Substitutions in an antibody Fv against a UPF0033 domain-containing protein

The target is a UPF0033 domain-containing protein from unclassified Candidatus Rokubacteria.

Target sequence: MDSPHQVLDCRDELCPGPVIKVAKTLKTLGLNQVLEVHATDPGVVPDMEALAKQTGQQILEVVQEPDRTRILIRRLR

Starting Fv, numbered sequentially along each chain: VH: DVQLKQSGPGLVQPSQSLSITCTVSGFSLSSYRFHWVRQSPGKGLEWLGVIERDGSPAYNAAFISRLTISKDNSKSQVFFKMNSLQANDTGIYYCGRVGVFWGIDYWGQGTSVTVSS VL: DIQMTQTTSSLSASLGDRVTISCRASQDIDDGLNWYQQKPDGTVKLLIYYADDLQSGVPSRFSGSGSGTDYSLTISNLEQEDIATYFCQQAYSLSMTFGGGTKLEIK

Predicted starting complex, target first:
Amino acid sequence: MDSPHQVLDCRDELCPGPVIKVAKTLKTLGLNQVLEVHATDPGVVPDMEALAKQTGQQILEVVQEPDRTRILIRRLR
Amino acid sequence: DVQLKQSGPGLVQPSQSLSITCTVSGFSLSSYRFHWVRQSPGKGLEWLGVIERDGSPAYNAAFISRLTISKDNSKSQVFFKMNSLQANDTGIYYCGRVGVFWGIDYWGQGTSVTVSS
Amino acid sequence: DIQMTQTTSSLSASLGDRVTISCRASQDIDDGLNWYQQKPDGTVKLLIYYADDLQSGVPSRFSGSGSGTDYSLTISNLEQEDIATYFCQQAYSLSMTFGGGTKLEIK
């Protein structure tokens, strides 16, 4: 399990806020570095899957917790 | 090939209802959100509402009292109905598939609507 | 609502020219900005997403730039098929809004 290089808090944000933040933050990471996203929007997982597919990144893990969703994304491009 | 094909009338009498069906192909309707947007001479492009992947709609506050958006995933169709049309509702109405950056990455061909007396 | 302003409503240019269309947001939209082309027959397509990313199938003579509140669409080497109206759209909030459009004509 890869440790995240950075954690990004998107809790209490609605679409499209988390996508914009994640896209911007991924550009600051090095290749193969991992971003951990925290979110509460019910639509966030499909949104991150679509973002990863469109931009060529990799979803490593999605963890549902009682008060948040955690998504690990590895930058490949 | 991704396609969005719109049906619907061109001429509507005042106070009548407008119904448009957007039939999609080349992708699964259940995997995407859909916007409805119109273009009018007075207000340009105007967002009307969206239908979420799970079928839950959200509407522009100015239209919420007379607008209904729904869909049928098994028929690959998104439905638009707006009641109580008046002359200033004249314009071109579009359905659009929502891309990852909240943009409309594929547009229907548009439905030209004229509201006349 | 976030207001999107395109101060130039129409623009004339010659084939081969380079043109720039401006768009300003009423607040910082953090690169959440899309550009659309509407042809005279009413067909609309996405050109640029996320301020400067080129949509698949769009010619490379189109490019986007800007940040914060100020964004631009540049068309290099204008071609006859570029006769269209160009719209910006903020993708920062749930309730999207559009600029008023810039109609491009070839003289």

All structures and binding effects described here are computed, and none has been measured.

The first variant carries heavy-chain W102F, and its predicted binding is stronger than the starting design's. In CDR-H3, the tryptophan rests against target C15 and P16; phenylalanine keeps both and also reaches V19. Heavy-chain F101 gains target T55, and light-chain L94 gains target C15. The smaller ring probably lets the loops settle more closely around this nonpolar patch. This becomes the current lead.

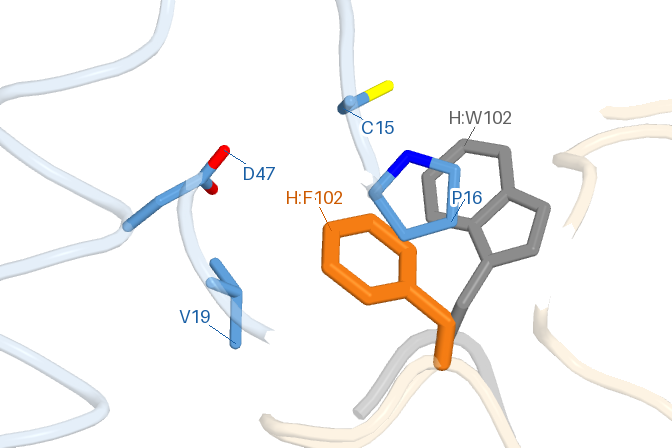
Heavy-chain W102F, with the old side chain gray, the new one orange, and target C15, P16, V19 and D47 blue. These views use one predicted model apiece and draw its polar contacts as dashes; a bond that most other predictions lack is treated as absent in the text.

Heavy-chain V100Y with light-chain Q55H ranks far worse than the current lead. The valine sits against target A50, L51 and Q54, whereas tyrosine trades A50 for T55 and adds a backbone hydrogen bond with Q54. Meanwhile, heavy-chain F101 loses target V19, A23 and L51, suggesting that the bulky ring displaces its neighbor. The light-chain substitution removes a glancing contact with target Q54 and may share the blame.

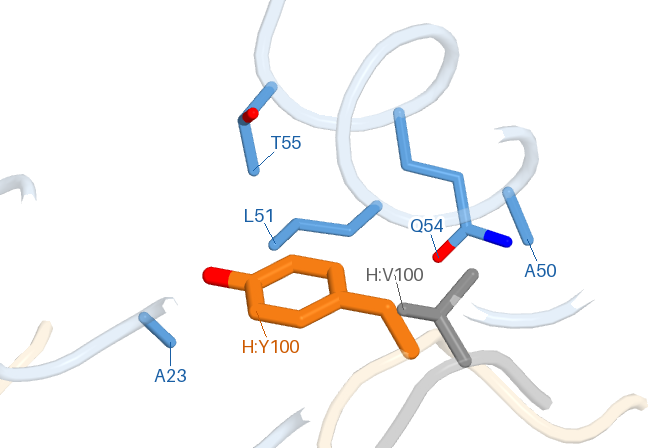
Heavy-chain V100Y beside target A23, A50, L51, Q54 and T55.

With heavy-chain E52S and F101V, predicted affinity falls sharply. Heavy-chain E52 has no consistent partner, but the F101 ring lies among target V19, A23, L51 and T55, bridging two helices. The variant cannot be placed reliably on the target. Valine is probably too short to span that surface, although an indirect effect of E52S remains possible.

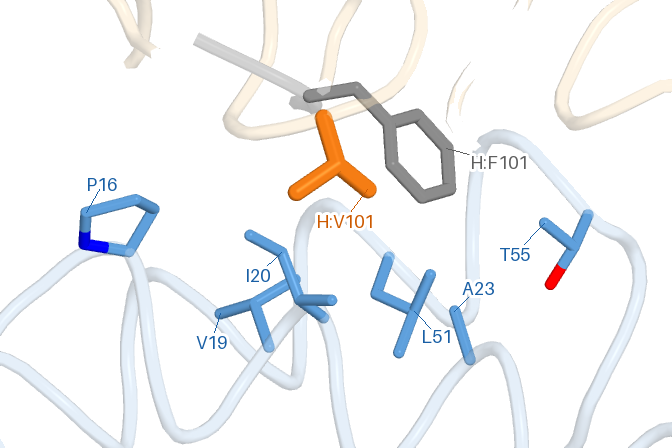
Heavy-chain F101V with target P16, V19, I20, A23, L51 and T55.

Heavy-chain F101L, made alone, is predicted to bind far worse. Again no dependable binding geometry emerges, so there are no new contacts to read. Leucine is still hydrophobic, which suggests that the surface between target A23 and L51 needs the reach and flat face of the phenyl ring.

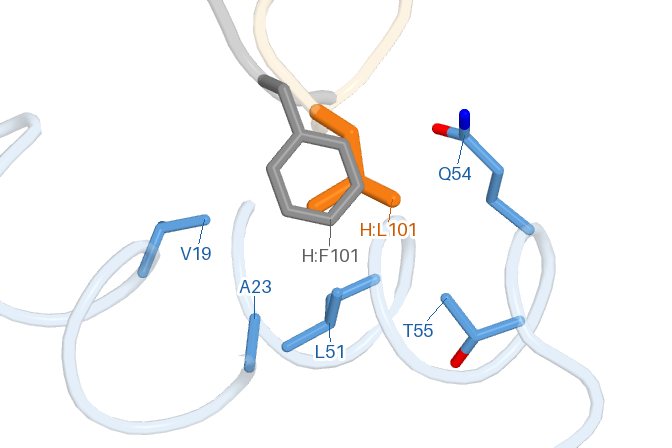
Heavy-chain F101L amid target V19, A23, L51, Q54 and T55.

Light-chain S93D, in CDR-L3, is expected to hurt considerably. The serine only grazes target P16, and the aspartate variant's placement is uncertain. So small a contact does not explain the loss, though bringing a carboxylate close to a nonpolar proline could carry a desolvation cost.

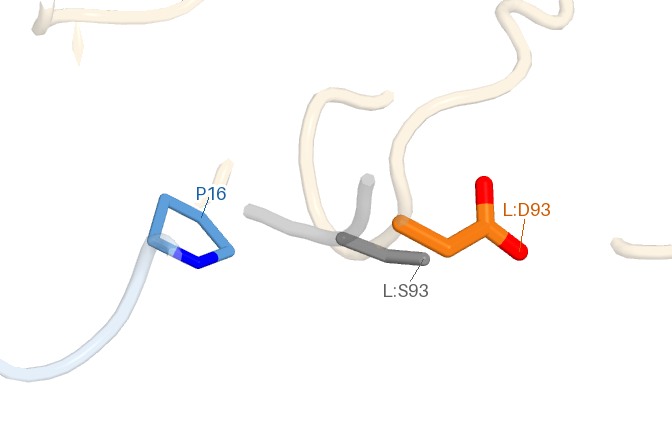
Light-chain S93D next to target P16.

Combining heavy-chain R53S with light-chain S93V makes predicted binding much weaker. In the current lead, this CDR-H2 arginine lies against target P46 and forms a salt bridge with D47, which serine cannot reproduce. The variant has no trustworthy bound arrangement, and the loss of that charge cannot be separated from the effect of a branched valine near target P16.

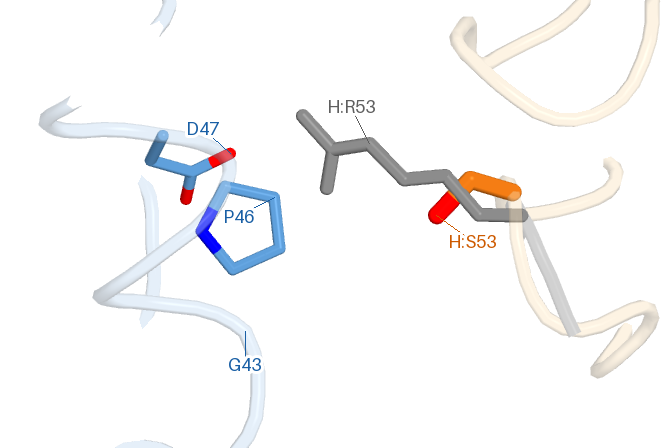
Heavy-chain R53S, overlaid on the earlier design's pose, with target G43, P46 and D47.

Light-chain D53Q leaves predicted affinity about the same. The CDR-L2 aspartate forms a salt bridge with target K27, while glutamine finds no lasting partner. That ion pair seems to contribute little, as is common when water competes for both charges. The substitution is not carried forward.

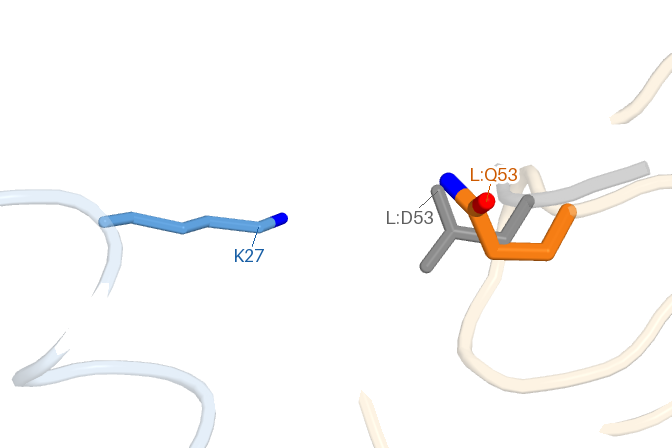
Light-chain D53Q near target K27.

With light-chain D30Y, in CDR-L1, predicted affinity rises. Aspartate contacts target I20 and makes a salt bridge with K24; tyrosine instead lies along K21 and K24, whose methylene groups offer a plausible surface for a ring. Light-chain D31 and Y50 also pick up packing against target K24. Across the interface, heavy-chain F102 exchanges target C15 for D47, while heavy-chain R53 and F101 lose target P46 and V19, respectively. The added packing apparently outweighs the losses, and D30Y joins heavy-chain W102F in the current lead.

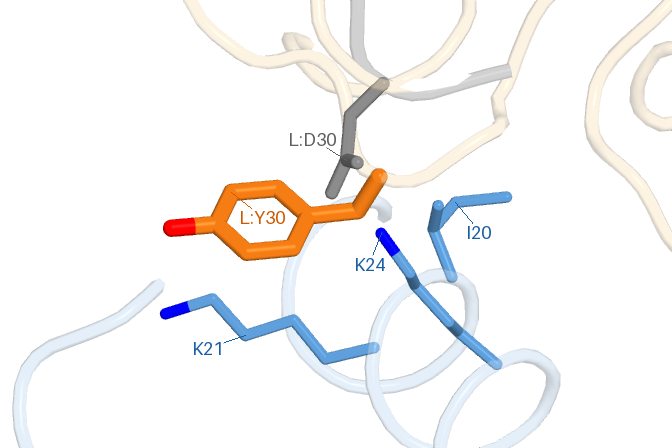
Light-chain D30Y alongside target I20, K21 and K24.

The variant with heavy-chain G103S and light-chain Y92L ranks worse. The CDR-L3 tyrosine hydrogen-bonds to target E13 and K21 and fits against G17, I20 and K21. Leucine retains the main-chain hydrogen bond to target G17, but gives up packing there and the bonds to E13 and K21. Heavy-chain position 103 makes no regular contact either way, yet heavy-chain V100 loses target A50 and L51, so a shift in CDR-H3 may also contribute.

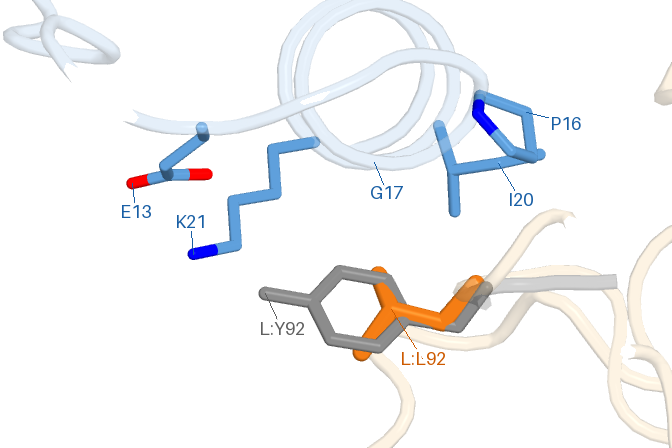
Light-chain Y92L with target E13, P16, G17, I20 and K21.

Predicted binding is far weaker with light-chain D31W. Both side chains touch target K24, but the neighbors suffer: light-chain Y30 loses target K24, and light-chain Y50 loses target K27 and its hydrogen bond to the I20 backbone. The indole may crowd these residues, and it also removes a negative charge beside a lysine-rich helix.

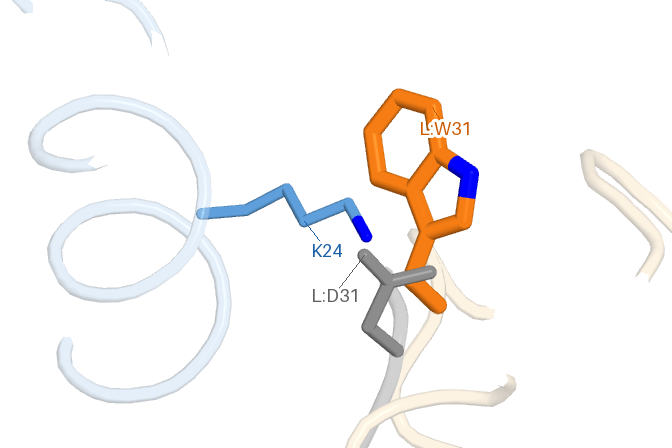
Light-chain D31W beside target K24.

Heavy-chain F102V is predicted to bind much worse. In the current lead the ring meets target P16, V19 and D47, whereas valine reaches only P16. Light-chain Y50 also loses its hydrogen bonds to the target backbone, and a salt bridge from light-chain D53 to target K27 does not compensate. Valine probably underfills the site.

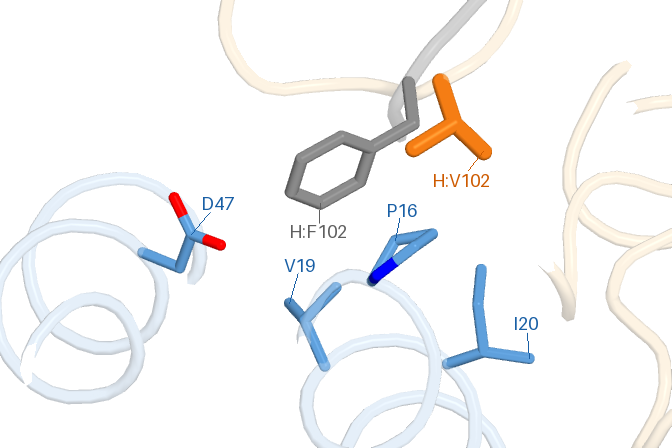
Heavy-chain F102V with target P16, V19, I20 and D47.

Together, light-chain L94Y and S95P are expected to help. Leucine only brushes target C15 and P16, while tyrosine makes full contact with both. Light-chain M96 now meets target P16, and heavy-chain F102 regains target C15 in place of D47. Light-chain position 95 has no persistent contact before or after, though proline may stiffen CDR-L3 in a useful shape. Neither substitution can be credited alone, and both enter the current lead.

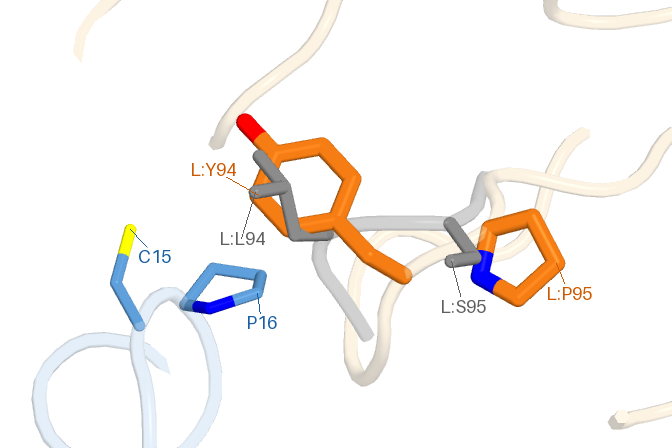
Light-chain L94Y and S95P by target C15 and P16.

Heavy-chain F102P ranks far worse. Proline touches target I20 instead of C15 and P16, light-chain Y94 loses target C15, and light-chain Y30 loses target K24. Removing the aromatic ring while constraining the backbone likely disrupts the way CDR-H3 and CDR-L3 jointly cover the nonpolar patch.

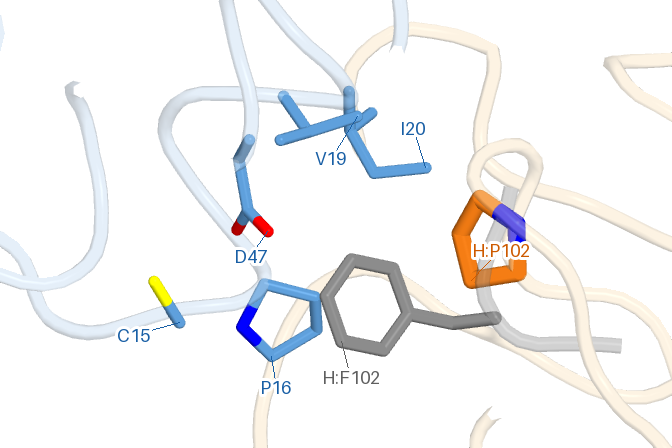
Heavy-chain F102P among target C15, P16, V19, I20 and D47.

Predicted affinity falls with heavy-chain R33E and light-chain Y49T. The CDR-H1 arginine forms a salt bridge with target D47; glutamate puts a like charge there, and the bridge from heavy-chain R53 disappears too. In the light-chain framework, threonine gives up only a marginal contact with target Q54. Repulsion is the more obvious explanation, although the substitutions are not tested separately.

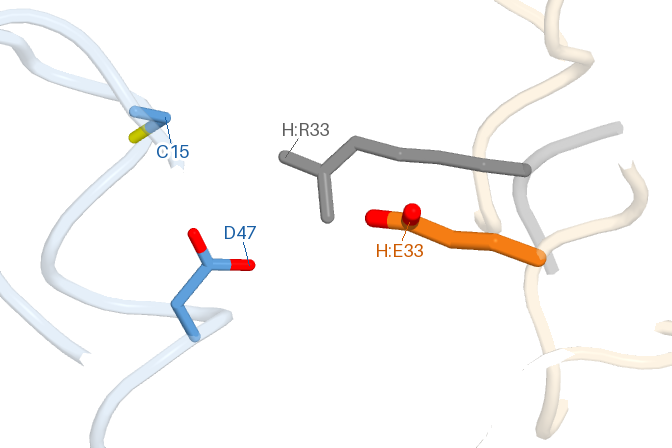
Heavy-chain R33E near target C15 and D47.

Light-chain Y30D restores the starting residue, and predicted binding is weaker. Aspartate recovers target I20 and the K24 salt bridge but loses K21. Light-chain D31 and Y50 no longer pack against target K24, and light-chain Y92 loses its main-chain bond to target G17. Although some earlier contacts return elsewhere, the result again suggests that an aromatic ring serves better here than an ion pair.

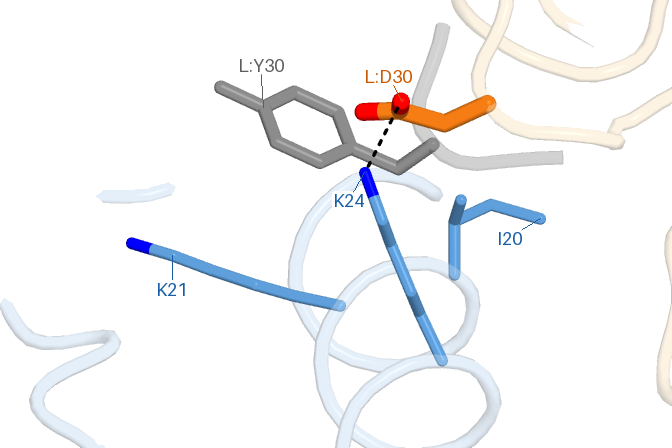
Light-chain Y30D alongside target I20, K21 and K24.

Light-chain Y50V ranks about level with the current lead. The CDR-L2 tyrosine lies across target I20, A23, K24 and K27 and hydrogen-bonds to the I20 and K24 backbone. Valine keeps A23 and makes a backbone hydrogen bond with K27. A regained salt bridge from light-chain D53 to target K27 may compensate, or the tyrosine may matter less than its contacts imply. The current lead keeps the tyrosine.

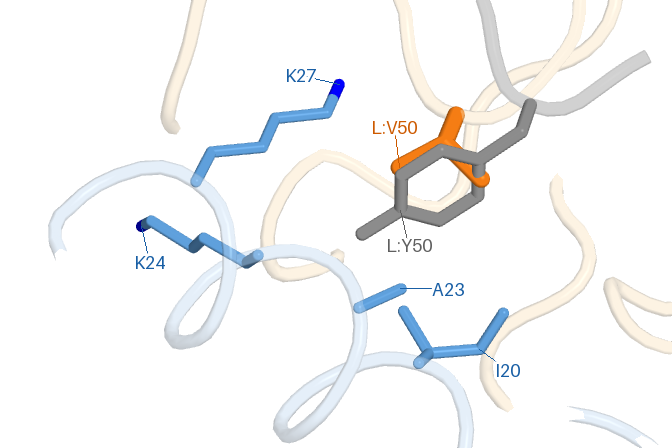
Light-chain Y50V with target I20, A23, K24 and K27.

Pairing heavy-chain F102W with light-chain Y94F is expected to hurt badly. Tryptophan still touches target C15 and P16, while the light-chain ring, lacking its hydroxyl, keeps P16 and loses C15. These modest changes do not account for the size of the drop, though its direction agrees with the earlier preference for phenylalanine at heavy-chain 102.

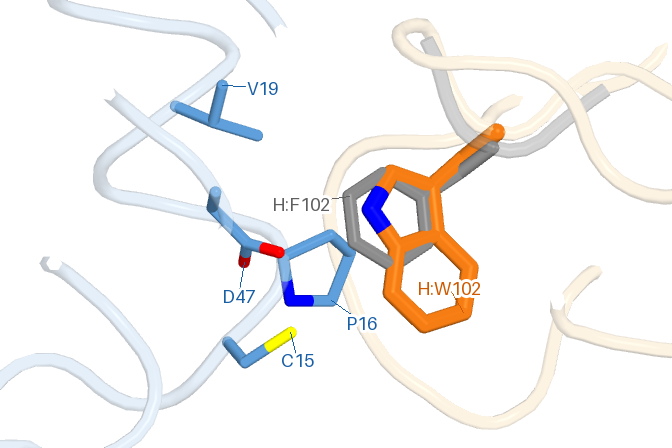
Heavy-chain F102W beside target C15, P16, V19 and D47.

Heavy-chain F102R with light-chain Y94E is predicted to bind far worse. Both rings covering target C15 and P16 give way to charged side chains, and no convincing complex emerges. This patch probably offers too little to repay stripping water from those charges, even with target D47 nearby.

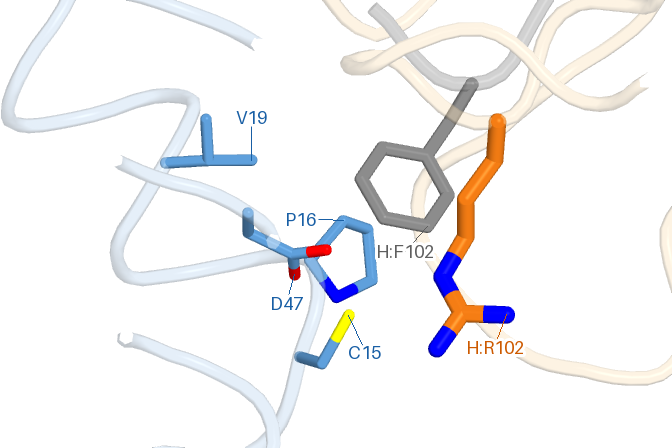
Heavy-chain F102R with target C15, P16, V19 and D47.

The best design overall carries heavy-chain W102F and light-chain D30Y, L94Y and S95P. It ranks far better than the starting Fv, and its interface is predicted with confidence.

Final sequence: VH: DVQLKQSGPGLVQPSQSLSITCTVSGFSLSSYRFHWVRQSPGKGLEWLGVIERDGSPAYNAAFISRLTISKDNSKSQVFFKMNSLQANDTGIYYCGRVGVFFGIDYWGQGTSVTVSS VL: DIQMTQTTSSLSASLGDRVTISCRASQDIYDGLNWYQQKPDGTVKLLIYYADDLQSGVPSRFSGSGSGTDYSLTISNLEQEDIATYFCQQAYSYPMTFGGGTKLEIK

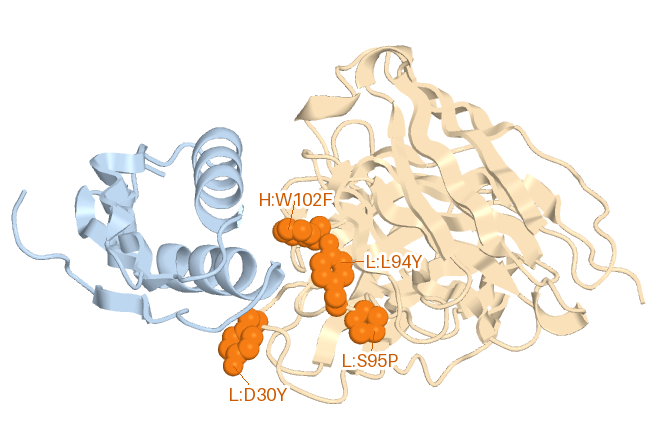
The final complex, with the target pale blue, the Fv pale orange and side chains that differ from the start as orange spheres.

The predictions favor a binder centered on well-fitted aromatic rings. Heavy-chain 101 prefers phenylalanine against target A23, L51 and T55, with a compact valine beside it at heavy-chain 100. Target C15 and P16 are best covered by heavy-chain F102, which outranks tryptophan, valine and proline, together with the light-chain Y94 and P95 pair. Along the target's lysine-bearing helix, the favored design places light-chain Y30 against target K21 and K24, and keeps light-chain Y92 against target G17, I20 and K21.

Charge appears most useful at target D47, which pairs with heavy-chain R33 and R53, although each arginine is only changed alongside another substitution. Light-chain 50 and 53 are more forgiving, accepting valine and glutamine, respectively. The predictions argue against shrinking the CDR-H3 phenylalanines, adding a bulky ring at light-chain 31 or probably heavy-chain 100, facing target D47 with an acid, and introducing charge around target C15 and P16, including aspartate at light-chain 93.